# A nanobody against the helical face of a bacterial SRAP

The nanobody covers a patch of a bacterial SOS response associated peptidase (SRAP) made of a short helix, neighbouring strands and an arginine-bearing loop. Nothing here was tested at the bench: both the structures and the binding outcomes are computed.

Target: MCGGIEYQGEKIYFPNPQARLPVRLRSGDVTWVTWGNRKQEANSNFPNGGWARLNSIYAGKWKPWHPRPVLIAADQFMEKDRDGQSHWIPLDSSMVIQGLLAERKNTQRVYVVTINTPPEYAWIHDRWPRLVRLKQ

Starting nanobody: QVQLQESGGGLVQAGGSLRLSCVASGRTVSDYITVWFRQAPGKERKFVAAIERDNIEYAESVKGRFTISRDNAKNTVHLQMNSLKPEDTAVYYCHSFDLDTLSGYWGKGTQVTVSS

A model of the two together, with the target as the first chain:
């Protein structure tokens, strides 16, 4: 699974406690939102983990959290292979990561939307962040 | 208004094949996510396959046997079902999902029955 991003020269590693991601709103403004819900937080208001499989979204499994699609700004993202080696994948300036914003009791968490890895990268990992090309 | 019409269901012997079609009106299939679900009697509706841009996903139970494809000229998504098993028996639903609104439209479904 996507384990980190780089934004404006800063690497953000998702295992770090309280990691926050730069979420791009429809206005174009960036707001920082806590990544996911770590099991050790013991927070029953949100799904455990930090990734949302695209098919779970299709299936309506996120409805209890009033989900909203958001974009995560990133210059690169990181995946680990089976040997634990980190691979940093650059994004061109027109690309962003698809996020899902979950809301409960006036708090929000952002999850990275994942898909099957494209064939050219399948040797790294079997899941990949869903990438979105920005329109004019 | 958006409408989806499934076709191609029927009765087939185990090991046989069927090709389902989902024809959309009121929206362009290539701009949205098309998902096939199925529902066996007394069971919850379950994911089968989805196509979105260049991304295709399958439920594990159908990988290697089912193929989803899109015909943009006919505004149609197909599900080719090969090596059918009795456990594939279900009503198959086409669902057109908009990730921007997290909502979608359902077809009325088509019955697939696989006899042993």
């Amino acid at each position: 699974m996507c384990g980190g991003i780089e934004y404006q020269g800063e690497k953000i590693y998702f295992p770090n406690p309280q990691a926050r991601l730069p979420v791009r709103l429809r206005s174009g403004d960036v707001t920082w939102v806590t990544w996911g819900n770590r099991k050790q937080e013991a927070n029953s208001n949100f799904p455990n983990g930090g990734w949302a499989r695209l098919n779970s979204i299709y299936a309506g499994k996120w409805k209890p959290w009033h989900p909203r699609p958001v974009l995560i700004a990133a210059d690169q993202f990181m995946e680990k292979d089976r040997d634990g080696q980190s691979h940093w994948i650059p994004l061109d300036s027109s690309m962003v990561i698809q996020g899902l914003l979950a809301e409960r009791k006036n708090t929000q968490r952002v999850y990275v939307v994942t898909i099957n890895t494209p064939p050219e990268y399948a040797w790294i990992h079997d899941r990949w962040p869903r990438l979105v090309r920005l329109k004019q | 208004q958006v409408q989806l019409q499934e076709s191609g269901g029927g009765l087939v012997q185990a090991g046989g094949s069927l090709r389902l079609s989902c024809v959309a009106s009121g929206r362009t299939v290539s701009d949205y996510i098309t998902v096939w679900f199925r529902q066996a009697p007394g069971k919850e509706r379950k994911f089968v396959a989805a196509i979105e841009r260049d991304n295709i996903e399958y439920a594990e139970s159908v990988k290697g046997r089912f193929t989803i494809s899109r015909d943009n000229a006919k505004n149609t998504v197909h599900l080719q079902m090969n090596s059918l098993k009795p456990e594939d028996t279900a009503v198959y639903y086409c669902h057109s999902f908009d990730l921007d609104t997290l909502s979608g439209y359902w077809g009325k479904g088509t019955q697939v029955t696989v006899s042993s």

Numbering is sequential along each chain, not by an antibody scheme. Mutations are always in the binder, and the residues they contact are the target's. Initially, all three CDRs converge on the target's helical Tyr58, while CDR3 extends to Pro67–Pro69 and CDR2 reaches Arg130.

## CDR3 and the target's strands

The first design is Ala50→Thr + Asn55→Phe + Leu99→Tyr. Ala50 rests on Tyr58, the binder's Asn55 on Ile115, and Leu99 on Leu54, Gln98 and Arg130. In terms of predicted binding, this makes the nanobody far inferior to the starting design. The model cannot place it reliably; all three side chains grow, so crowding is plausible.

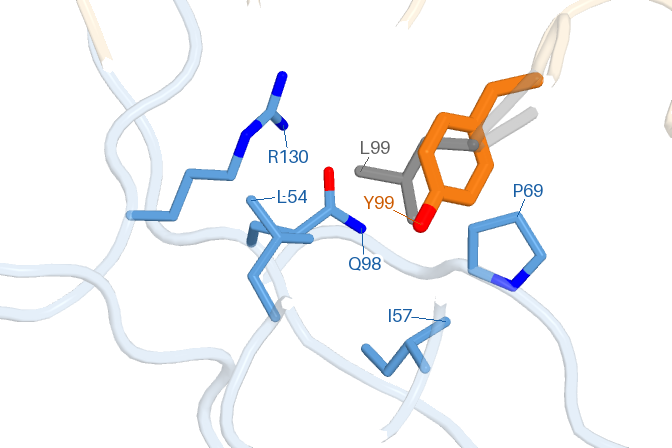
Leu99→Tyr laid onto the earlier pose near target Leu54, Gln98 and Arg130, with the old side chain gray, the new one orange and the target blue. Each close-up shows one of several predicted models, with close polar atoms joined by dashes; the text goes by what most predictions agree on, which may be fewer bonds.

Next comes Leu99→Ser + Asp100→Arg + Leu102→Phe. Leu99 sits as before, Asp100 grazes Pro69, and Leu102 lies against Pro67, Arg68, Pro69 and Leu100. This variant is predicted to bind more strongly and becomes the running best. Ser99 hydrogen-bonds to Arg130 and, through a backbone contact, to Gln98. Phe102 additionally reaches Ile57, Arg100 stays peripheral, and CDR2 loses contacts with Ile115, Asn116 and Arg127. Better polar pairing and fuller packing may both contribute.

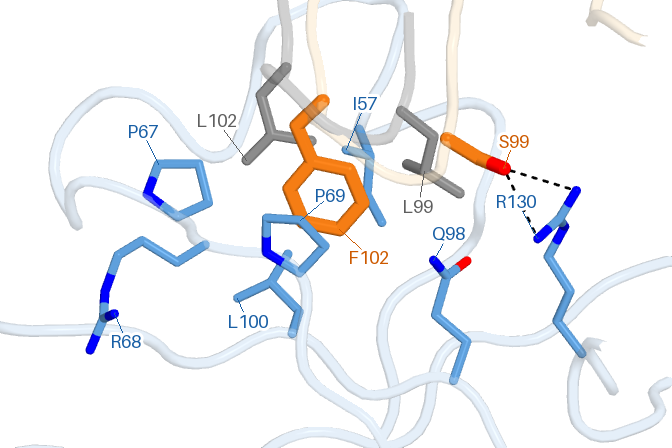
Leu102→Phe and Leu99→Ser with target Ile57, Pro67–Pro69, Gln98 and Arg130.

Phe102→Leu alone removes the ring lying between Ile57 and the prolines. Introduced into the running best, it produces a large predicted loss in binding. No dependable pose emerges, suggesting that the broad ring helps seat this version of CDR3.

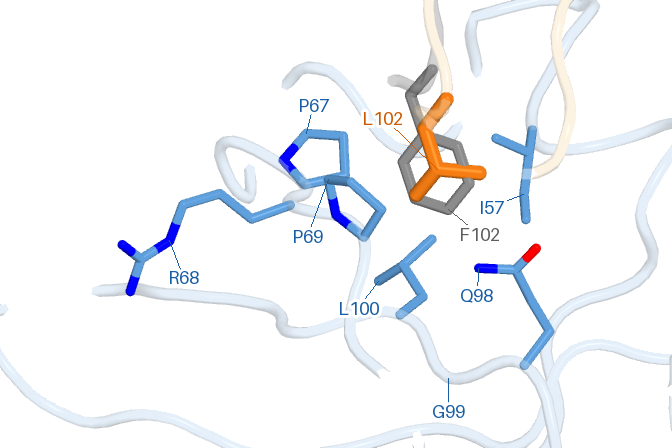
Phe102→Leu with target Ile57, Pro67–Pro69 and Leu100.

## The face around Tyr58

Val35→Phe + Phe97→His + Phe102→Val changes two residues touching Tyr58, along with the ring on the prolines. The predicted effect is much weaker binding. The pose is uncertain, and added bulk at 35, polarity at 97 or lost packing at 102 could each be responsible.

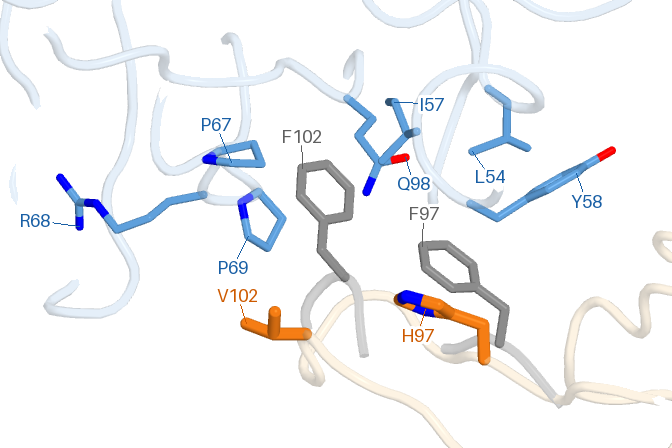
Phe102→Val and Phe97→His laid onto the earlier pose near target Ile57, Tyr58 and Pro69.

In Ile33→Trp + Ala50→Ile + Ser99→His, the first two positions touch Tyr58, Ile33 also meets Leu54, and Ser99 supplies hydrogen bonds. As modelled, the binder is far inferior to the running best. Trp33 and Ile50 keep their partners, but His99 only brushes Pro69 and Arg130, and the binder's Glu52 loses its salt bridge to Arg130. The extra bulk may disturb these polar contacts.

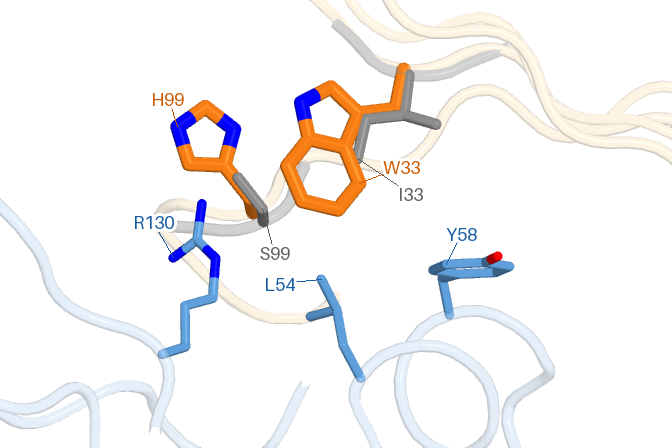
Ile33→Trp and Ser99→His near target Leu54, Tyr58 and Arg130, with the old binder laid onto the new pose.

Phe97→Tyr adds a hydroxyl to a ring that leans on Tyr58. The variant is predicted to bind far less strongly. Tyr97 still meets Tyr58, so the contacts offer no explanation; perhaps the hydroxyl is buried without a partner.

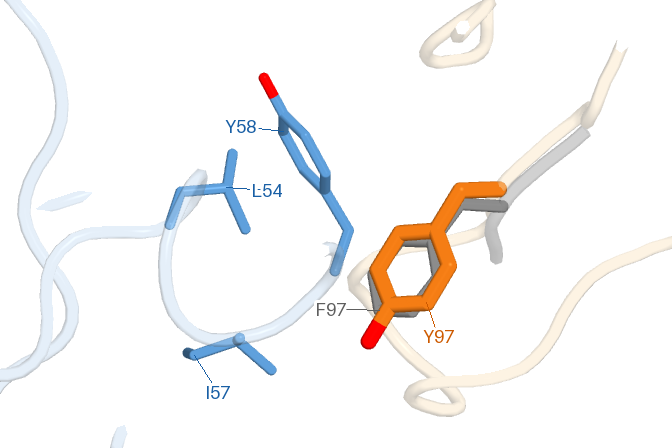
Phe97→Tyr with target Leu54, Ile57 and Tyr58.

Val35→Met + Arg100→Phe + Thr101→Tyr alters one Tyr58 contact and two residues that skim Pro69. Together they produce a large predicted loss in binding. Without a trustworthy pose, I cannot separate the longer side chain at 35 from the new rings at the rim.

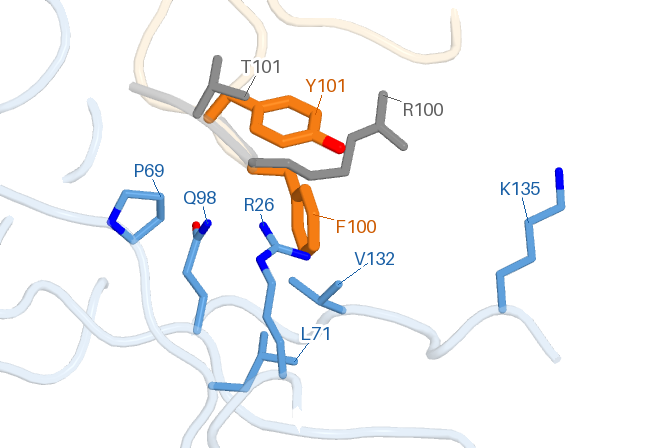
Arg100→Phe and Thr101→Tyr with target Arg26, Pro69, Leu71 and Gln98.

Phe97→Leu + Ser99→Leu + Phe102→Leu replaces CDR3's contacts with Tyr58, Arg130 and the prolines. Binding is expected to get much weaker. The model finds no convincing placement, possibly because leucines reproduce neither the flat rings nor the serine hydroxyl.

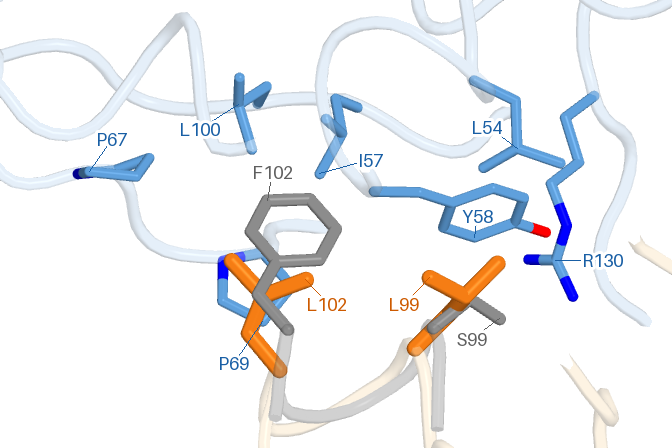
Phe102→Leu and Ser99→Leu with target Leu54, Ile57, Pro69 and Arg130.

## Arg130 and the neighbouring CDR3 site

Glu52→Asp shortens the acid paired with Arg130. In terms of computed binding, this makes the binder superior, and it is carried forward. The salt bridge survives, while the binder's Arg53 and Asn55 gain hydrogen bonds to the backbones of Leu131 and Asn116. The shorter side chain may let CDR2 settle closer.

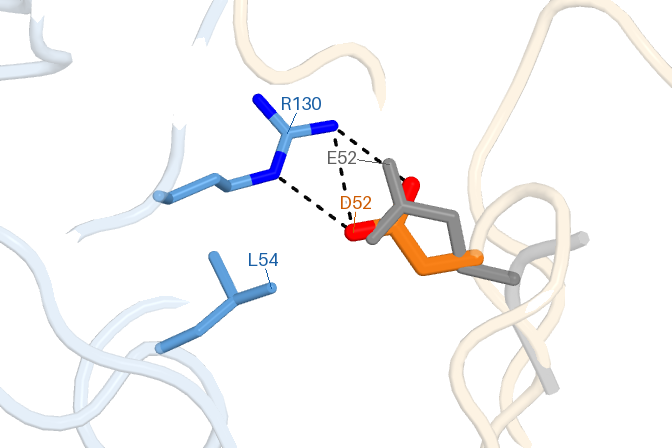
Glu52→Asp with target Leu54 and Arg130.

Ile33→Leu + Ser99→Leu + Phe102→Leu changes residues touching Leu54 and Tyr58, Arg130, and the prolines, respectively. The variant is expected to bind far less strongly than the running best. Its pose is unresolved, and the loss of Phe102 could be sufficient explanation.

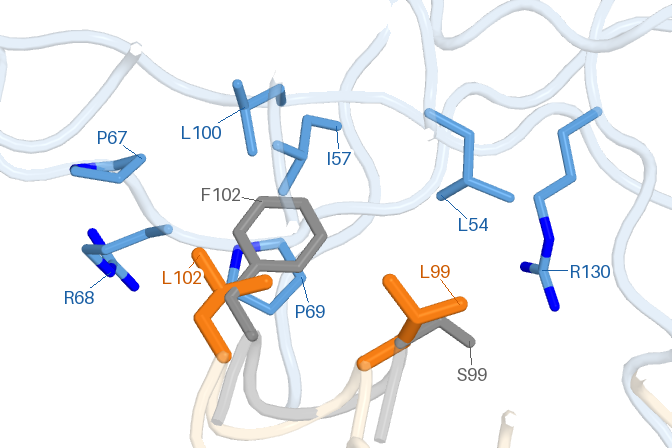
Phe102→Leu and Ser99→Leu with target Ile57, Pro67–Pro69 and Arg130.

In Val29→Ile + Arg53→Gly + Ser99→Leu, Val29 has no steady partner, Arg53 bonds to the Leu131 backbone despite lying near the like-charged Arg130, and Ser99 bonds to Arg130. The combination produces a large predicted loss. Ile29 and Gly53 make no lasting contact, Leu99 lies against Leu54 and Arg130, and the binder's Asn55 loses its bond to Asn116. Relieving charge repulsion apparently cannot repay the missing hydrogen bonds.

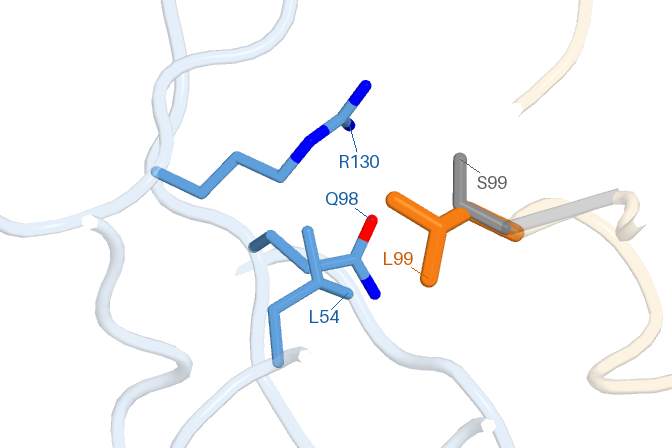
Ser99→Leu with target Leu54, Gln98 and Arg130.

Asn55→Gly + Ser99→Leu + Phe102→Leu removes a side chain at Ile115 and Asn116, the hydroxyl at Arg130 and the ring on the prolines. The computed result is much weaker binding. Gly55 disengages and Leu102 keeps only Pro67 and Pro69. Broad packing by Leu99 and a new salt bridge from the binder's Asp54 to Arg130 seem insufficient compensation.

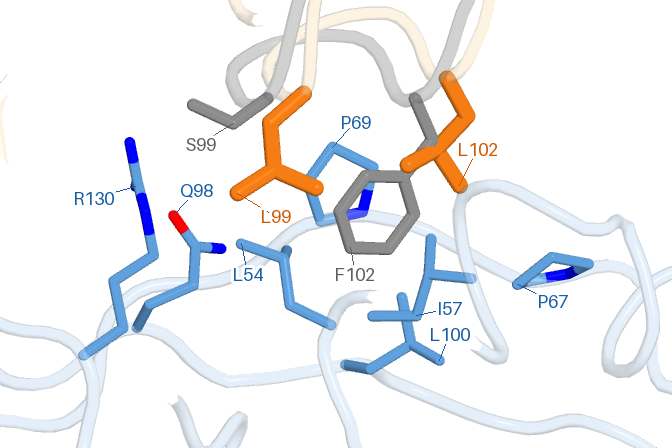
Phe102→Leu and Ser99→Leu with target Leu54, Pro67, Pro69 and Arg130.

Val35→Trp + Ser99→Tyr + Phe102→Val enlarges the residues facing Tyr58 and Arg130 and shrinks the one on the prolines. This is predicted to leave the binder far inferior. No reliable pose is found; crowding and lost packing are both plausible.

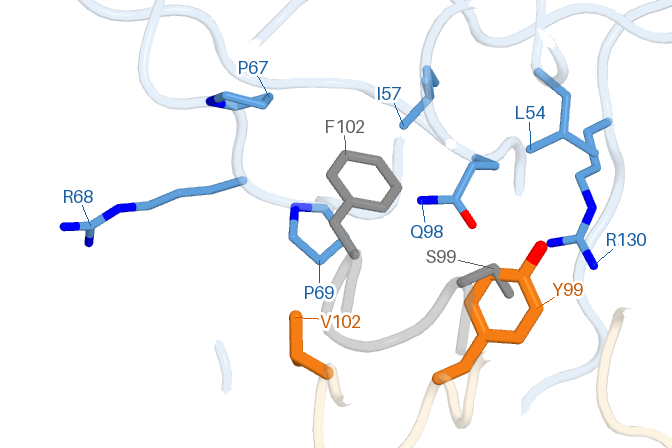
Phe102→Val and Ser99→Tyr laid onto the earlier pose near target Leu54, Pro69 and Arg130.

Asp52→Ile removes the charge paired with Arg130. The variant is predicted to bind far less strongly. Ile52 finds no steady partner, and the binder's Ile33 and Phe37 lose Leu54 and Tyr58, respectively. Since both acids form the salt bridge, the charge probably helps orient the nanobody.

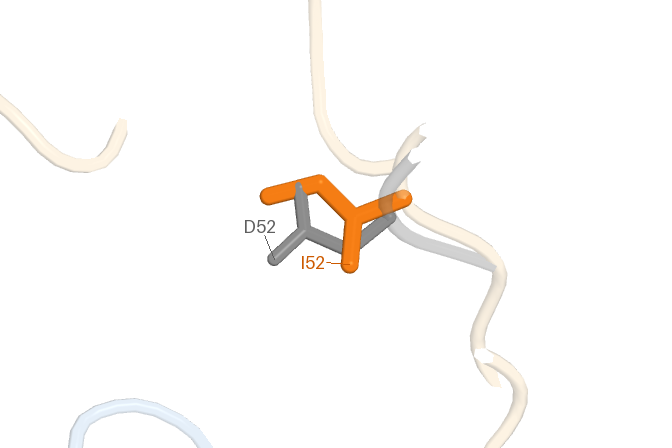
Asp52→Ile, with the old binder laid onto the new pose and no target residue close enough to draw.

Phe102→Leu, again removing the ring between Ile57 and the prolines, is now tried with Asp52 present. It produces a large predicted loss in binding. Leu102 retains the same partners, though the binder's Glu57 loses a hydrogen bond to the target's Asn55. The partners alone do not explain the drop; leucine may simply cover them less fully.

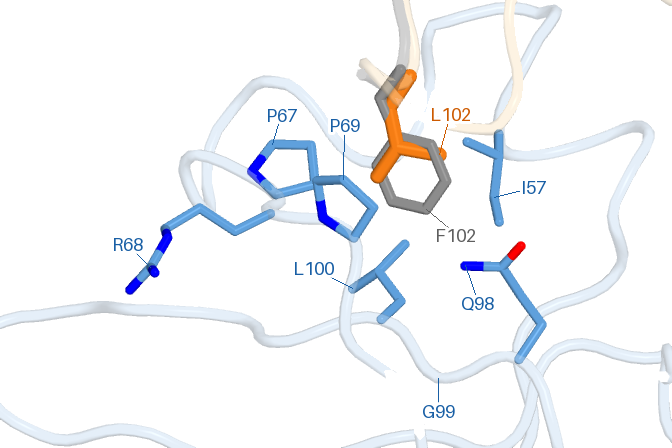
Phe102→Leu with target Ile57, Pro67–Pro69, Gln98 and Leu100.

## CDR2 beside the target's Asn55

Glu57→Leu replaces a residue that hydrogen-bonds to the target's Asn55, touches Asn116 and forms a salt bridge with Arg127. The predicted effect is stronger binding, and this becomes the running best. Leu57 rests on Asn55, and the interface shifts. The binder's Phe47 moves from Tyr58 to Ala59, Asp52 meets Tyr58 and Ser99 meets Leu54, while Ile33 leaves Leu54 and Phe37 leaves Tyr58. Nonpolar packing may be worth more here than polar contacts that compete with water.

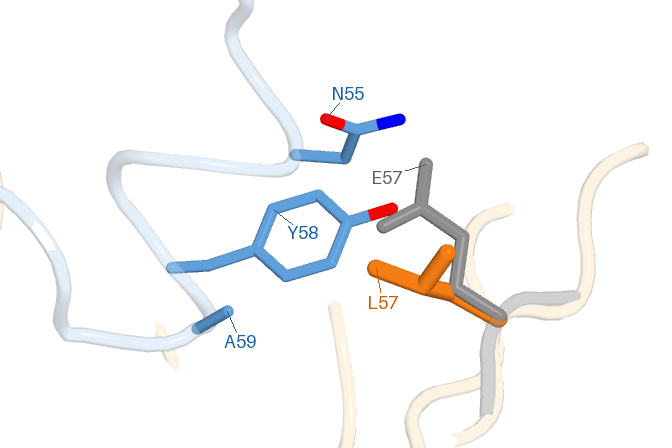
Glu57→Leu near target Asn55, Tyr58 and Ala59, with the old binder laid onto the new pose.

Leu57→Thr puts a smaller, more polar residue against the target's Asn55. In terms of predicted binding, it is far inferior to the running best. Thr57 only grazes Asn55, Tyr58 and Asn116, and the preceding shift largely reverses. Threonine seems to offer neither leucine's packing nor glutamate's reach.

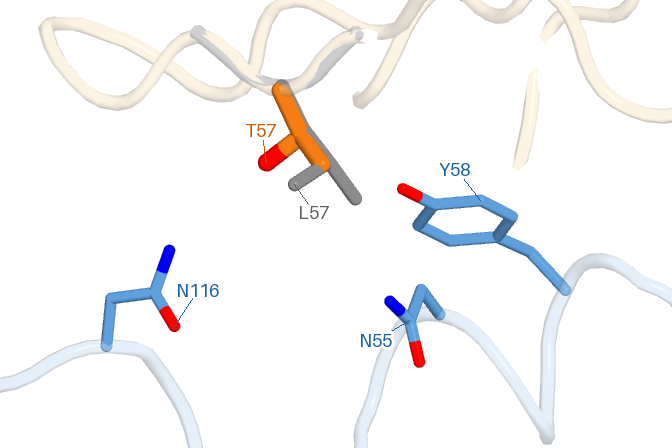
Leu57→Thr near target Asn55, Tyr58 and Asn116, with the old binder laid onto the new pose.

## What this surface asks of a binder

The best design overall carries Glu52→Asp + Glu57→Leu + Leu99→Ser + Asp100→Arg + Leu102→Phe. It is predicted to bind far better than the start, with a confidently modelled interface.

Final nanobody: QVQLQESGGGLVQAGGSLRLSCVASGRTVSDYITVWFRQAPGKERKFVAAIDRDNILYAESVKGRFTISRDNAKNTVHLQMNSLKPEDTAVYYCHSFDSRTFSGYWGKGTQVTVSS

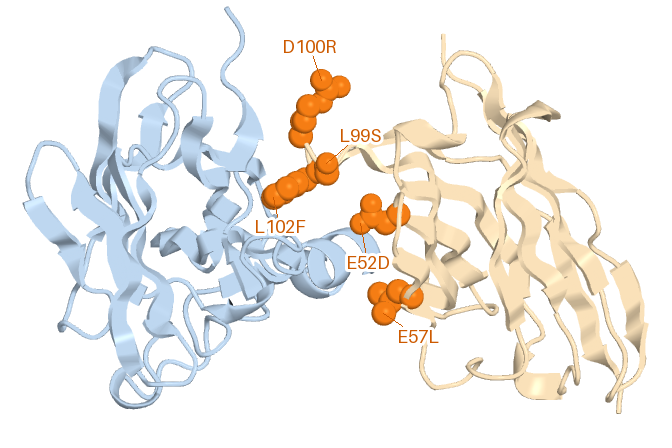
The final complex, with the target pale blue, the binder pale orange and the changed side chains as orange spheres.

The predictions favor surrounding the target's Tyr58 with the binder's compact Ile33, Val35 and Ala50, plus an unhydroxylated Phe97. Enlarging those compact residues always fared poorly, though only in combinations. The target's Ile57, Pro67–Pro69 and Leu100 prefer phenylalanine to leucine at binder position 102, and its Asn55 prefers leucine at 57.

Near the target's Arg130, the models favor a small hydrogen-bonding serine at 99, although it was never tested alone, and a short acid at 52. In the final model Asp52 lies against Tyr58 without a salt bridge, so its role may depend on the pose. The predictions argue against bulk at 99, a hydrophobe at 52, threonine at 57 and giving up the ring at 102.